The surface covered by the nanobody consisted mostly of β-strands, with a short acidic and proline-containing loop at one side. It offered exposed backbone for hydrogen bonding, next to hydrophobic side chains interspersed with charged ones. It belonged to a protease inhibitor I42 family protein from Desulfovibrionaceae.

Target sequence: MLFCNGCGMFGLGGPGDVVEQLGYGDKSARVTLEPGETLRLVVRDPGDGGYVFSGTVFDPKVLDLIKVYDEDPETAMLGDFGARHFIFRALRGGETDVVIKIERPGQTPEEYQRQPVTVE

Starting nanobody: QVQLQESGGGLVQPGGSLRLSCAASGTILSENDVGWYRQAPGKERELVASIFSNGFLAYAESVEGRFTISRDNVKNTLYLQMNSLKPEDTAMYYCRDADTNSWGQGTQVTVSS

In silico complex, binder last:
């Protein structure tokens, strides 16, 4: 059971450490977590191509998806369409990819980003 | 008082389909993060699929492409369409409202080999 002693929904002060993966640099780089640690996966909005985020796929024996929320674009960063934050908790040892899907209305969802995760 | 009532489970052959329903009262499913979980004997409860208040979907890798979560906001009911069922899908299936941390009593799905 996860306990959060007076912290907000953003993982502050909870059990385990928070590992943050930003949408910069090598997006395929493997993230390693220990059981109980939290991953905050930050995925840039797909922009103005008519795509929207549609879903995510992962192995729930390895990770628990706790929360999904949006961050508005920063006005000082031209071309920034915002980001979606995915808060995962590592459950047990294992490996999974976190696949983020996007779609255009009326079309089949497609893979936008794949984040390999190892819990050990 | 929040009440979640699952139905639609049963015995089905491999390759078959079932549709689970979760009728809710005392909460508004369209405003909350809601989902389906399952627990097989001797296993821990695990996520199957969820739909977040903003419409975002999450699926377990093991059910992706076979199961579809949806909700009917007028009936305040959450659904799980399960296709191409496998023996590994045998479990008690639970509806959850994450915002109220409420669970239903579950509905049994058994896929006989």
């Amino acid at each position: 059971m996860l306990f959060c002693n007076g912290c907000g929904m953003f993982g502050l002060g909870g059990p385990g450490d928070v590992v943050e993966q930003l949408g910069y640099g090598d997006k395929s780089a493997r993230v390693t977590l220990e059981p109980g640690e939290t991953l905050r996966l930050v995925v840039r909005d797909p922009g103005d191509g008519g795509y929207v985020f549609s879903g995510t796929v992962f192995d729930p024996k390895v990770l628990d998806l706790i929360k999904v929320y949006d961050e508005d674009p920063e006005t000082a960063m031209l071309g920034d369409f915002g980001a979606r934050h995915f808060i995962f908790r590592a459950l047990r040892g294992g490996e999974t990819d976190v696949v983020i899907k996007i779609e255009r209305p009326g079309q089949t969802p497609e893979e936008y980003q794949r984040q390999p995760v190892t819990v050990e | 008082q929040v009440q979640l009532q699952e139905s639609g489970g049963g015995l089905v052959q491999p390759g078959g389909s079932l549709r689970l329903s979760c009728a809710a009262s005392g909460t508004i499913l369209s405003e909350n993060d809601v989902g389906w979980y399952r627990q097989a004997p001797g296993k821990e409860r695990e996520l199957v699929a969820s739909i977040f208040s903003n419409g975002f979907l999450a699926y377990a890798e093991s059910v992706e492409g076979r199961f579809t979560i949806s909700r009917d906001n007028v009936k305040n009911t959450l659904y799980l369409q399960m296709n191409s069922l496998k023996p590994e899908d045998t479990a008690m299936y639970y509806c959850r409202d994450a915002d109220t941390n409420s669970w239903g009593q579950g509905t049994q799905v058994t896929v006989s080999s």

Nothing here was measured; every structure and outcome was predicted by computation. Residues are numbered sequentially along each chain, without an antibody numbering scheme.

In the starting design, which served as the first baseline, the binder's Leu57 and Tyr59 in CDR2 and Glu61 in the framework paired their backbones with the target strand running from Ser54 to Phe58. Binder Glu64 formed a salt bridge with target Lys101.

## Design 1: F52V and A58N

Both substitutions fell in CDR2. Binder Phe52 had rested against target Leu65, Lys67 and Val68, while binder Ala58 had grazed target Thr56, Phe58 and Leu65. The design was a far poorer predicted binder. It could not be placed reliably on the target, so its contacts were unknown. Losing the ring, putting an amide beside hydrophobic residues, or both may have been responsible.

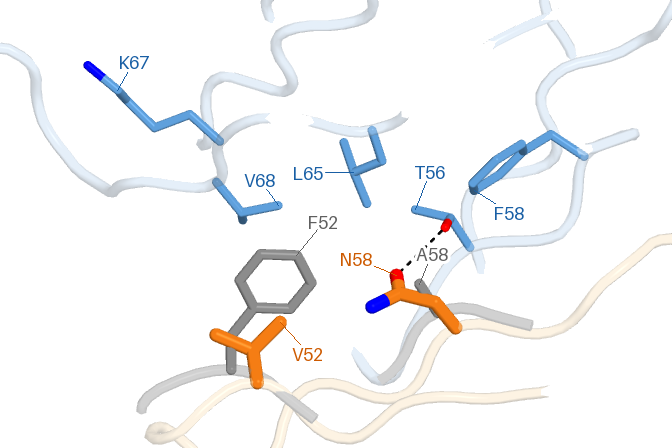
Binder substitutions F52V and A58N, with old side chains in gray, new ones in orange, and target Thr56, Phe58, Leu65, Lys67 and Val68 in blue. Here and below, any dashes link polar atoms that lie close in one sampled model; the text follows the consensus of the predictions, so the two can differ.

## Design 2: L57N and Y59K

Binder Leu57 had made backbone hydrogen bonds with target Ser54 and Thr56, and binder Tyr59 with target Thr56 and Phe58. Predicted binding was essentially unchanged, and the baseline stayed. Asparagine and lysine preserved those bonds, probably because main-chain pairing can accommodate quite different side chains.

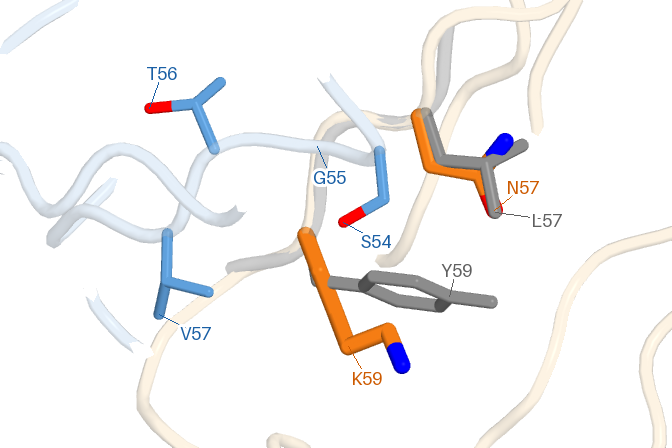
L57N and Y59K beside target Ser54, Gly55, Thr56 and Val57.

## Design 3: F56I and A58M

Binder Phe56, in CDR2, had covered a patch formed by target Phe53 through Thr56, Val68, Arg84 and Phe86, whereas binder Ala58 had made only glancing contact. A poorer predicted binder resulted. Isoleucine reached only target Val68 and Arg84. Methionine met target Phe58, Pro60 and Leu65, but the binder's framework Leu47 lost touch with that phenylalanine. Thinner coverage of the patch and crowding by methionine were both plausible causes.

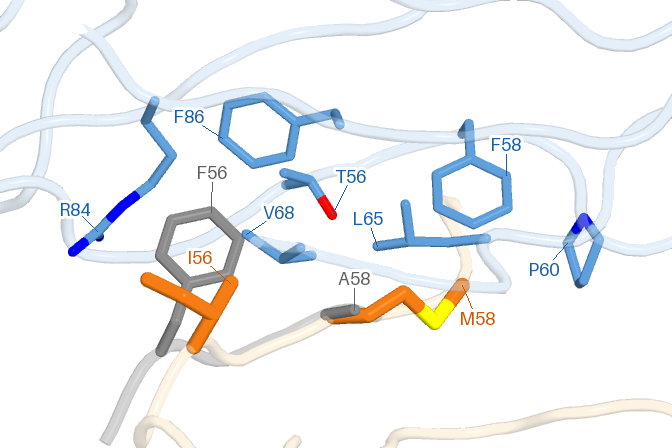
F56I and A58M with target Phe58, Pro60, Leu65, Val68, Arg84 and Phe86.

## Design 4: N54F and F56L

Binder Asn54, in CDR2, had only brushed target Asp70 and Arg84, next to the broad patch under binder Phe56. This design was a better predicted binder and became the baseline. The new Phe54 lay against target Tyr69, Asp70 and Arg84, while the new Leu56 retained target Gly55, Val68, Arg84 and Phe86. Added packing at position 54 may have supplied the gain, although neither substitution was tested alone.

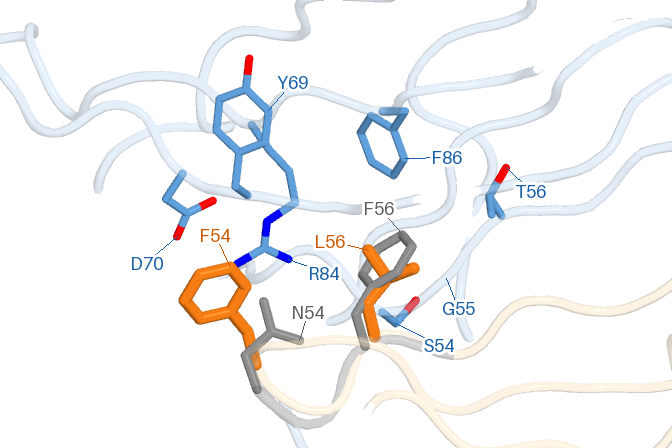
N54F and F56L with target Gly55, Tyr69, Asp70, Arg84 and Phe86.

## Design 5: L57P

The backbone of binder Leu57 had bonded to target Ser54 and Thr56. With proline there, the nanobody was a far poorer predicted binder. The ring touched target Ser54 and Gly55, and the bond to target Thr56 survived, but the one to Ser54 disappeared, as expected of a residue with no amide hydrogen. Binder Phe54 also lost contact with target Tyr69 and Asp70. In this baseline, the losses apparently outweighed the new packing.

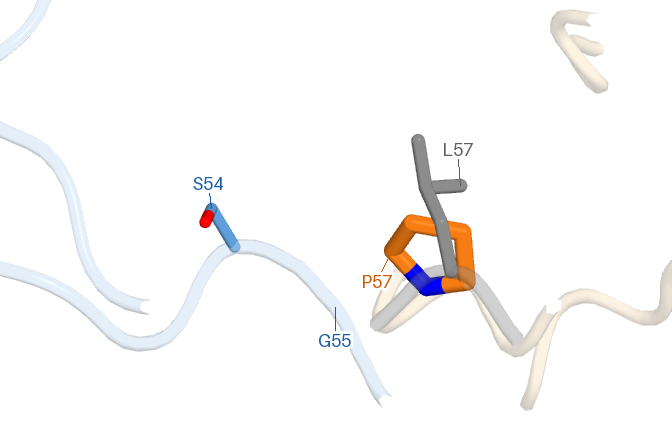
L57P beside target Ser54 and Gly55.

## Design 6: F52L and G55A

Binder Phe52 had spanned target Leu65, Lys67 and Val68, and binder Gly55, also in CDR2, had scarcely reached target Ser54. The design was a comparable predicted binder and was not adopted. Leucine kept only target Leu65, alanine remained peripheral, and binder Leu47 gained contact with target Pro60. The contacts did not make clear why the smaller footprint at position 52 carried no evident cost.

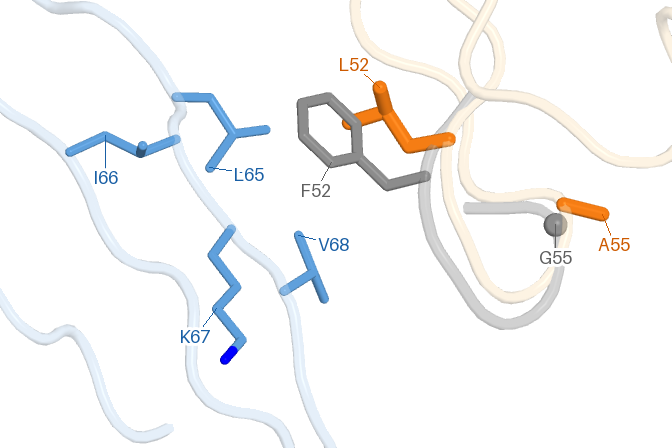
F52L and G55A with target Leu65, Ile66, Lys67 and Val68.

## Design 7: L56H and L57P

Binder Leu56 had sat among target Gly55, Val68, Arg84 and Phe86, with binder Leu57 paired to the adjacent target strand. Together the substitutions gave a better predicted binder, and both joined Phe54 in the baseline. Histidine kept much of the packing and added hydrogen bonds to target Thr56 and Arg84, while proline again traded a backbone bond for ring contacts. Only histidine distinguished this sequence from design 5, so it accounted for the reversal, probably by satisfying polar groups within a partly hydrophobic patch.

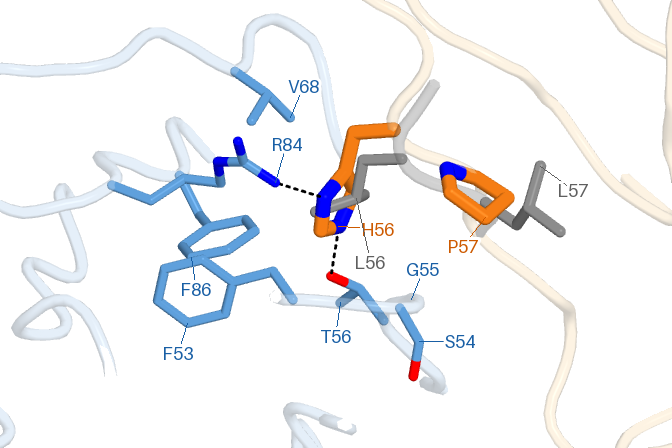
L56H and L57P with target Ser54, Gly55, Thr56, Val68, Arg84 and Phe86.

## Design 8: F52L

Binder Phe52 still lay across target Leu65, Lys67 and Val68. Replacing it alone produced a poorer predicted binder. Leucine touched target Leu65 and Val68 but missed Lys67, suggesting that the broad ring covered this stretch better. The tolerance seen in design 6 may have depended on G55A or on the different residues at binder positions 56 and 57.

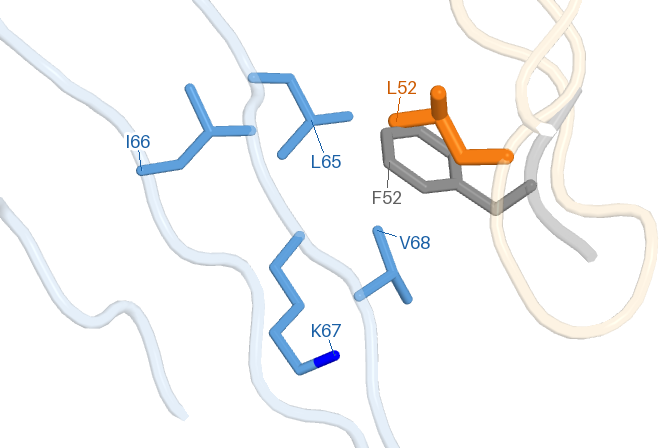
F52L opposite target Leu65, Ile66, Lys67 and Val68.

## Design 9: F54Y and Y59L

In this baseline, binder Phe54 contacted target Val68, Tyr69 and Arg84, and binder Tyr59 paired with the target backbone. The design was neither a better nor a poorer predicted binder, and the baseline held. The new tyrosine hydrogen-bonded to the backbone of target Asp70, binder Ser53 bonded to that of target Val68, and leucine maintained the strand pairing. The added bonds may merely have repaid the cost of displacing water.

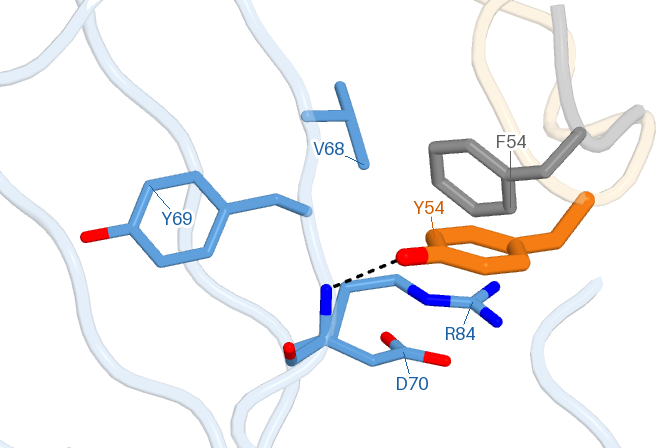
F54Y with target Val68, Tyr69, Asp70 and Arg84.

## Design 10: F52V and Y59Q

Binder Phe52 had covered target Leu65, Lys67 and Val68, while binder Tyr59 had bonded to target Thr56 and Phe58. The outcome was a poorer predicted binder. Glutamine kept the backbone bonds and touched target Val57, but valine reached only target Leu65. Binder Phe54 lost target Val68 and Arg84, although binder Ser53 engaged that valine. Given design 8, removal of the ring at position 52 was the likelier cause.

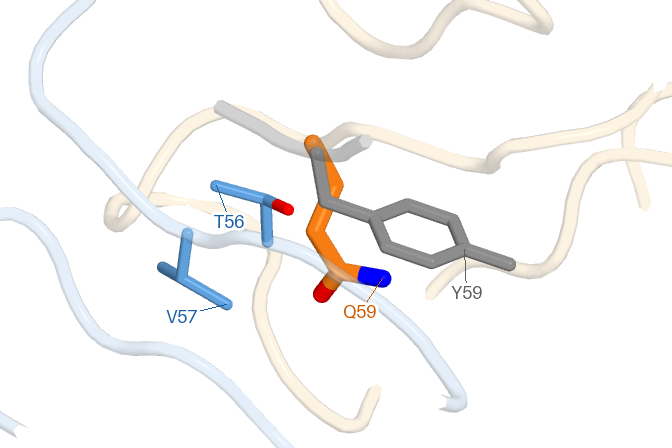
Y59Q beside target Thr56 and Val57.

## Design 11: F54L and Y59R

Binder Phe54 had leaned on target Val68, Tyr69 and Arg84, and binder Tyr59 had contributed backbone hydrogen bonds. As a predicted binder, this design was level with the baseline, which was retained. Leucine held target Val68 and Tyr69 without reaching Arg84, and arginine preserved the strand pairing. Either both substitutions mattered little or their effects cancelled.

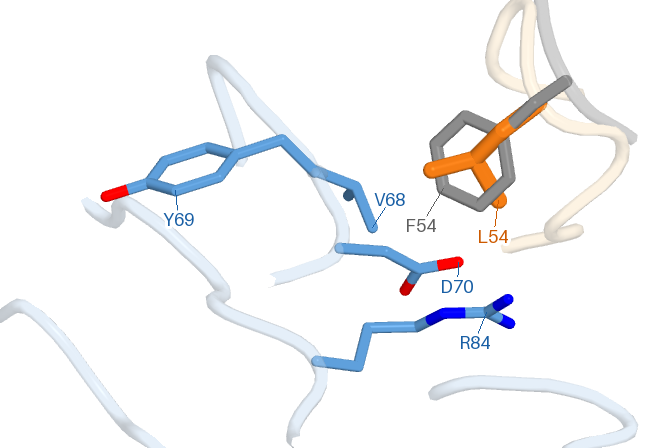
F54L with target Val68, Tyr69, Asp70 and Arg84.

## Design 12: H56S and P57N

Binder His56 had combined packing with hydrogen bonds to target Thr56 and Arg84, and binder Pro57 had lain over target Ser54 and Gly55. Exchanging both made a far poorer predicted binder. Serine came only just within reach of target Thr56 and Arg84, and asparagine kept only the backbone bond to that threonine. The patch was probably left underfilled, though the two effects could not be separated.

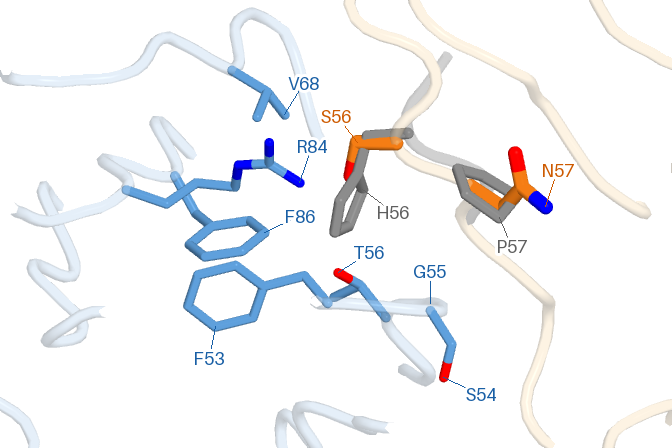
H56S and P57N with target Ser54, Gly55, Thr56, Val68, Arg84 and Phe86.

## Design 13: D33E and A58D

Binder Asp33, in CDR1, had formed a salt bridge with target Lys67, and binder Ala58 had sat lightly against target Thr56, Phe58 and Leu65. This was a far poorer predicted binder, for which no dependable bound arrangement emerged. Burying a carboxylate beside hydrophobic residues was a plausible cause, but the longer glutamate might also have disturbed the salt bridge.

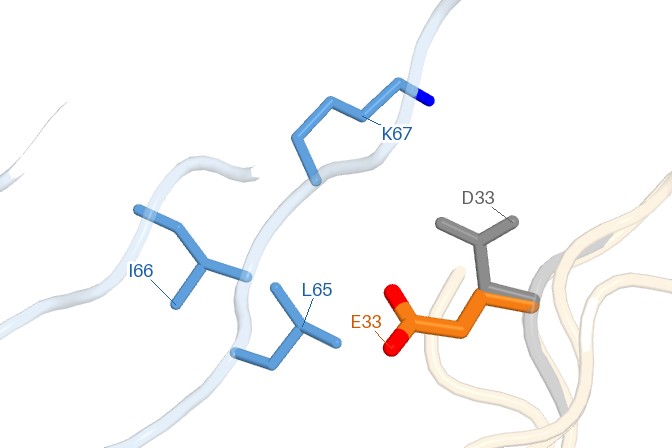
D33E, overlaid on the baseline's pose, with target Leu65, Ile66 and Lys67.

## Design 14: P57L

The ring of binder Pro57 had contacted target Ser54 and Gly55. Restoring the original leucine gave a poorer predicted binder. Leucine bonded to target Thr56, but it lost the ring contacts without recovering the backbone bond to target Ser54. Set against design 5, this suggested that proline's value depended on its neighbor: it helped beside binder His56 and hurt beside Leu56.

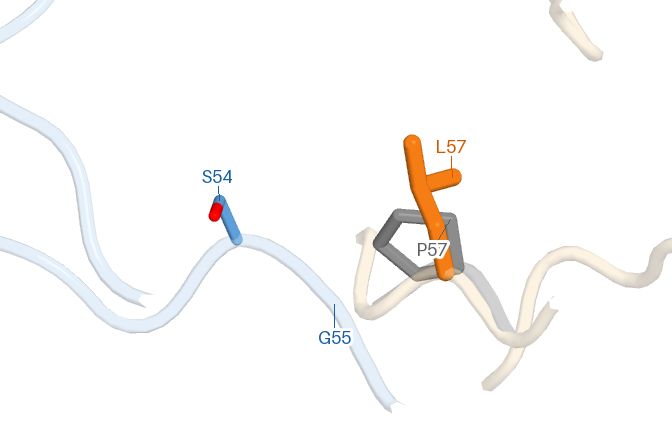
P57L beside target Ser54 and Gly55.

## Design 15: F54L

Binder Phe54, which had touched target Val68, Tyr69 and Arg84, was now replaced alone. The design proved a better predicted binder and became the baseline. Leucine retained target Val68 and Tyr69, and binder His56 gained contact with target Phe53. The smaller side chain may have let histidine settle more fully into its patch. Design 11 differed only by Y59R, which therefore appeared to have cancelled this benefit.

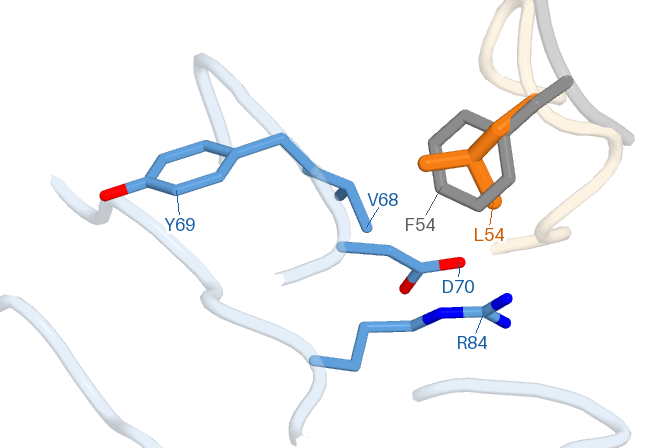
F54L opposite target Val68, Tyr69, Asp70 and Arg84.

## Design 16: H56F and P57L

Binder His56 had filled its patch while hydrogen-bonding to target Thr56 and Arg84, and binder Pro57 had covered target Ser54 and Gly55. Returning both to their starting residues yielded a far poorer predicted binder. Phenylalanine made broad contact but could not supply the side-chain hydrogen bonds, and leucine lacked proline's packing. Hydrophobic coverage alone seemed unable to replace the pair.

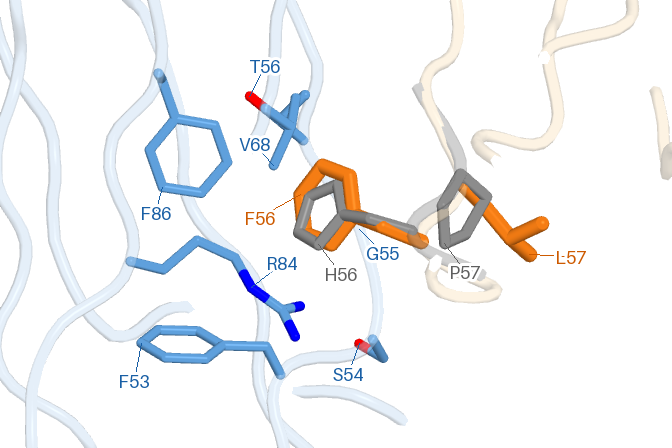
H56F and P57L with target Phe53, Ser54, Gly55, Thr56, Arg84 and Phe86.

## What the predictions favored

Design 15 was the best overall. Carrying N54L, F56H and L57P, it was a far better predicted binder than the starting nanobody, and its interface was modelled with confidence.

Final sequence: QVQLQESGGGLVQPGGSLRLSCAASGTILSENDVGWYRQAPGKERELVASIFSLGHPAYAESVEGRFTISRDNVKNTLYLQMNSLKPEDTAMYYCRDADTNSWGQGTQVTVSS

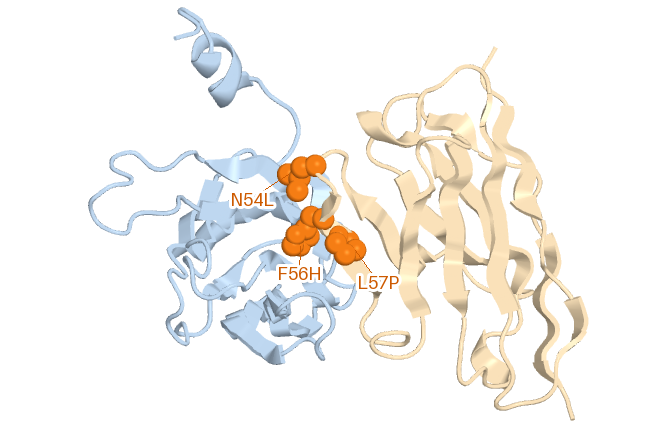
The whole final complex, with the target in pale blue, the binder in pale orange and the side chains that differ from the start as orange spheres.

The predictions favored a binder that paired its backbone with the target strand through positions 57, 59 and 61 and covered the adjoining surface with CDR2 side chains. Central to this was histidine at binder position 56, which both packed and hydrogen-bonded to target Thr56 and Arg84, together with proline at 57. Binder position 52 was best served by phenylalanine across target Leu65, Lys67 and Val68, and position 54 by a medium-sized hydrophobic residue, leucine. Position 59 kept its backbone bonds with varied side chains, although arginine appeared less suitable than tyrosine.

Framework residues completed the modelled interface, though none was varied. Binder Leu47 and Ala60 covered the area around target Phe58 and Pro60, and binder Glu44, Glu46 and Glu64 formed salt bridges with target Arg92, Lys61 and Lys101, respectively.

The predictions argued against shrinking binder Phe52, placing proline at 57 beside Leu56, or replacing the histidine and proline pair. Alanine remained the safest choice at binder position 58, since every design with a larger or more polar residue there fared worse, although each also carried another substitution.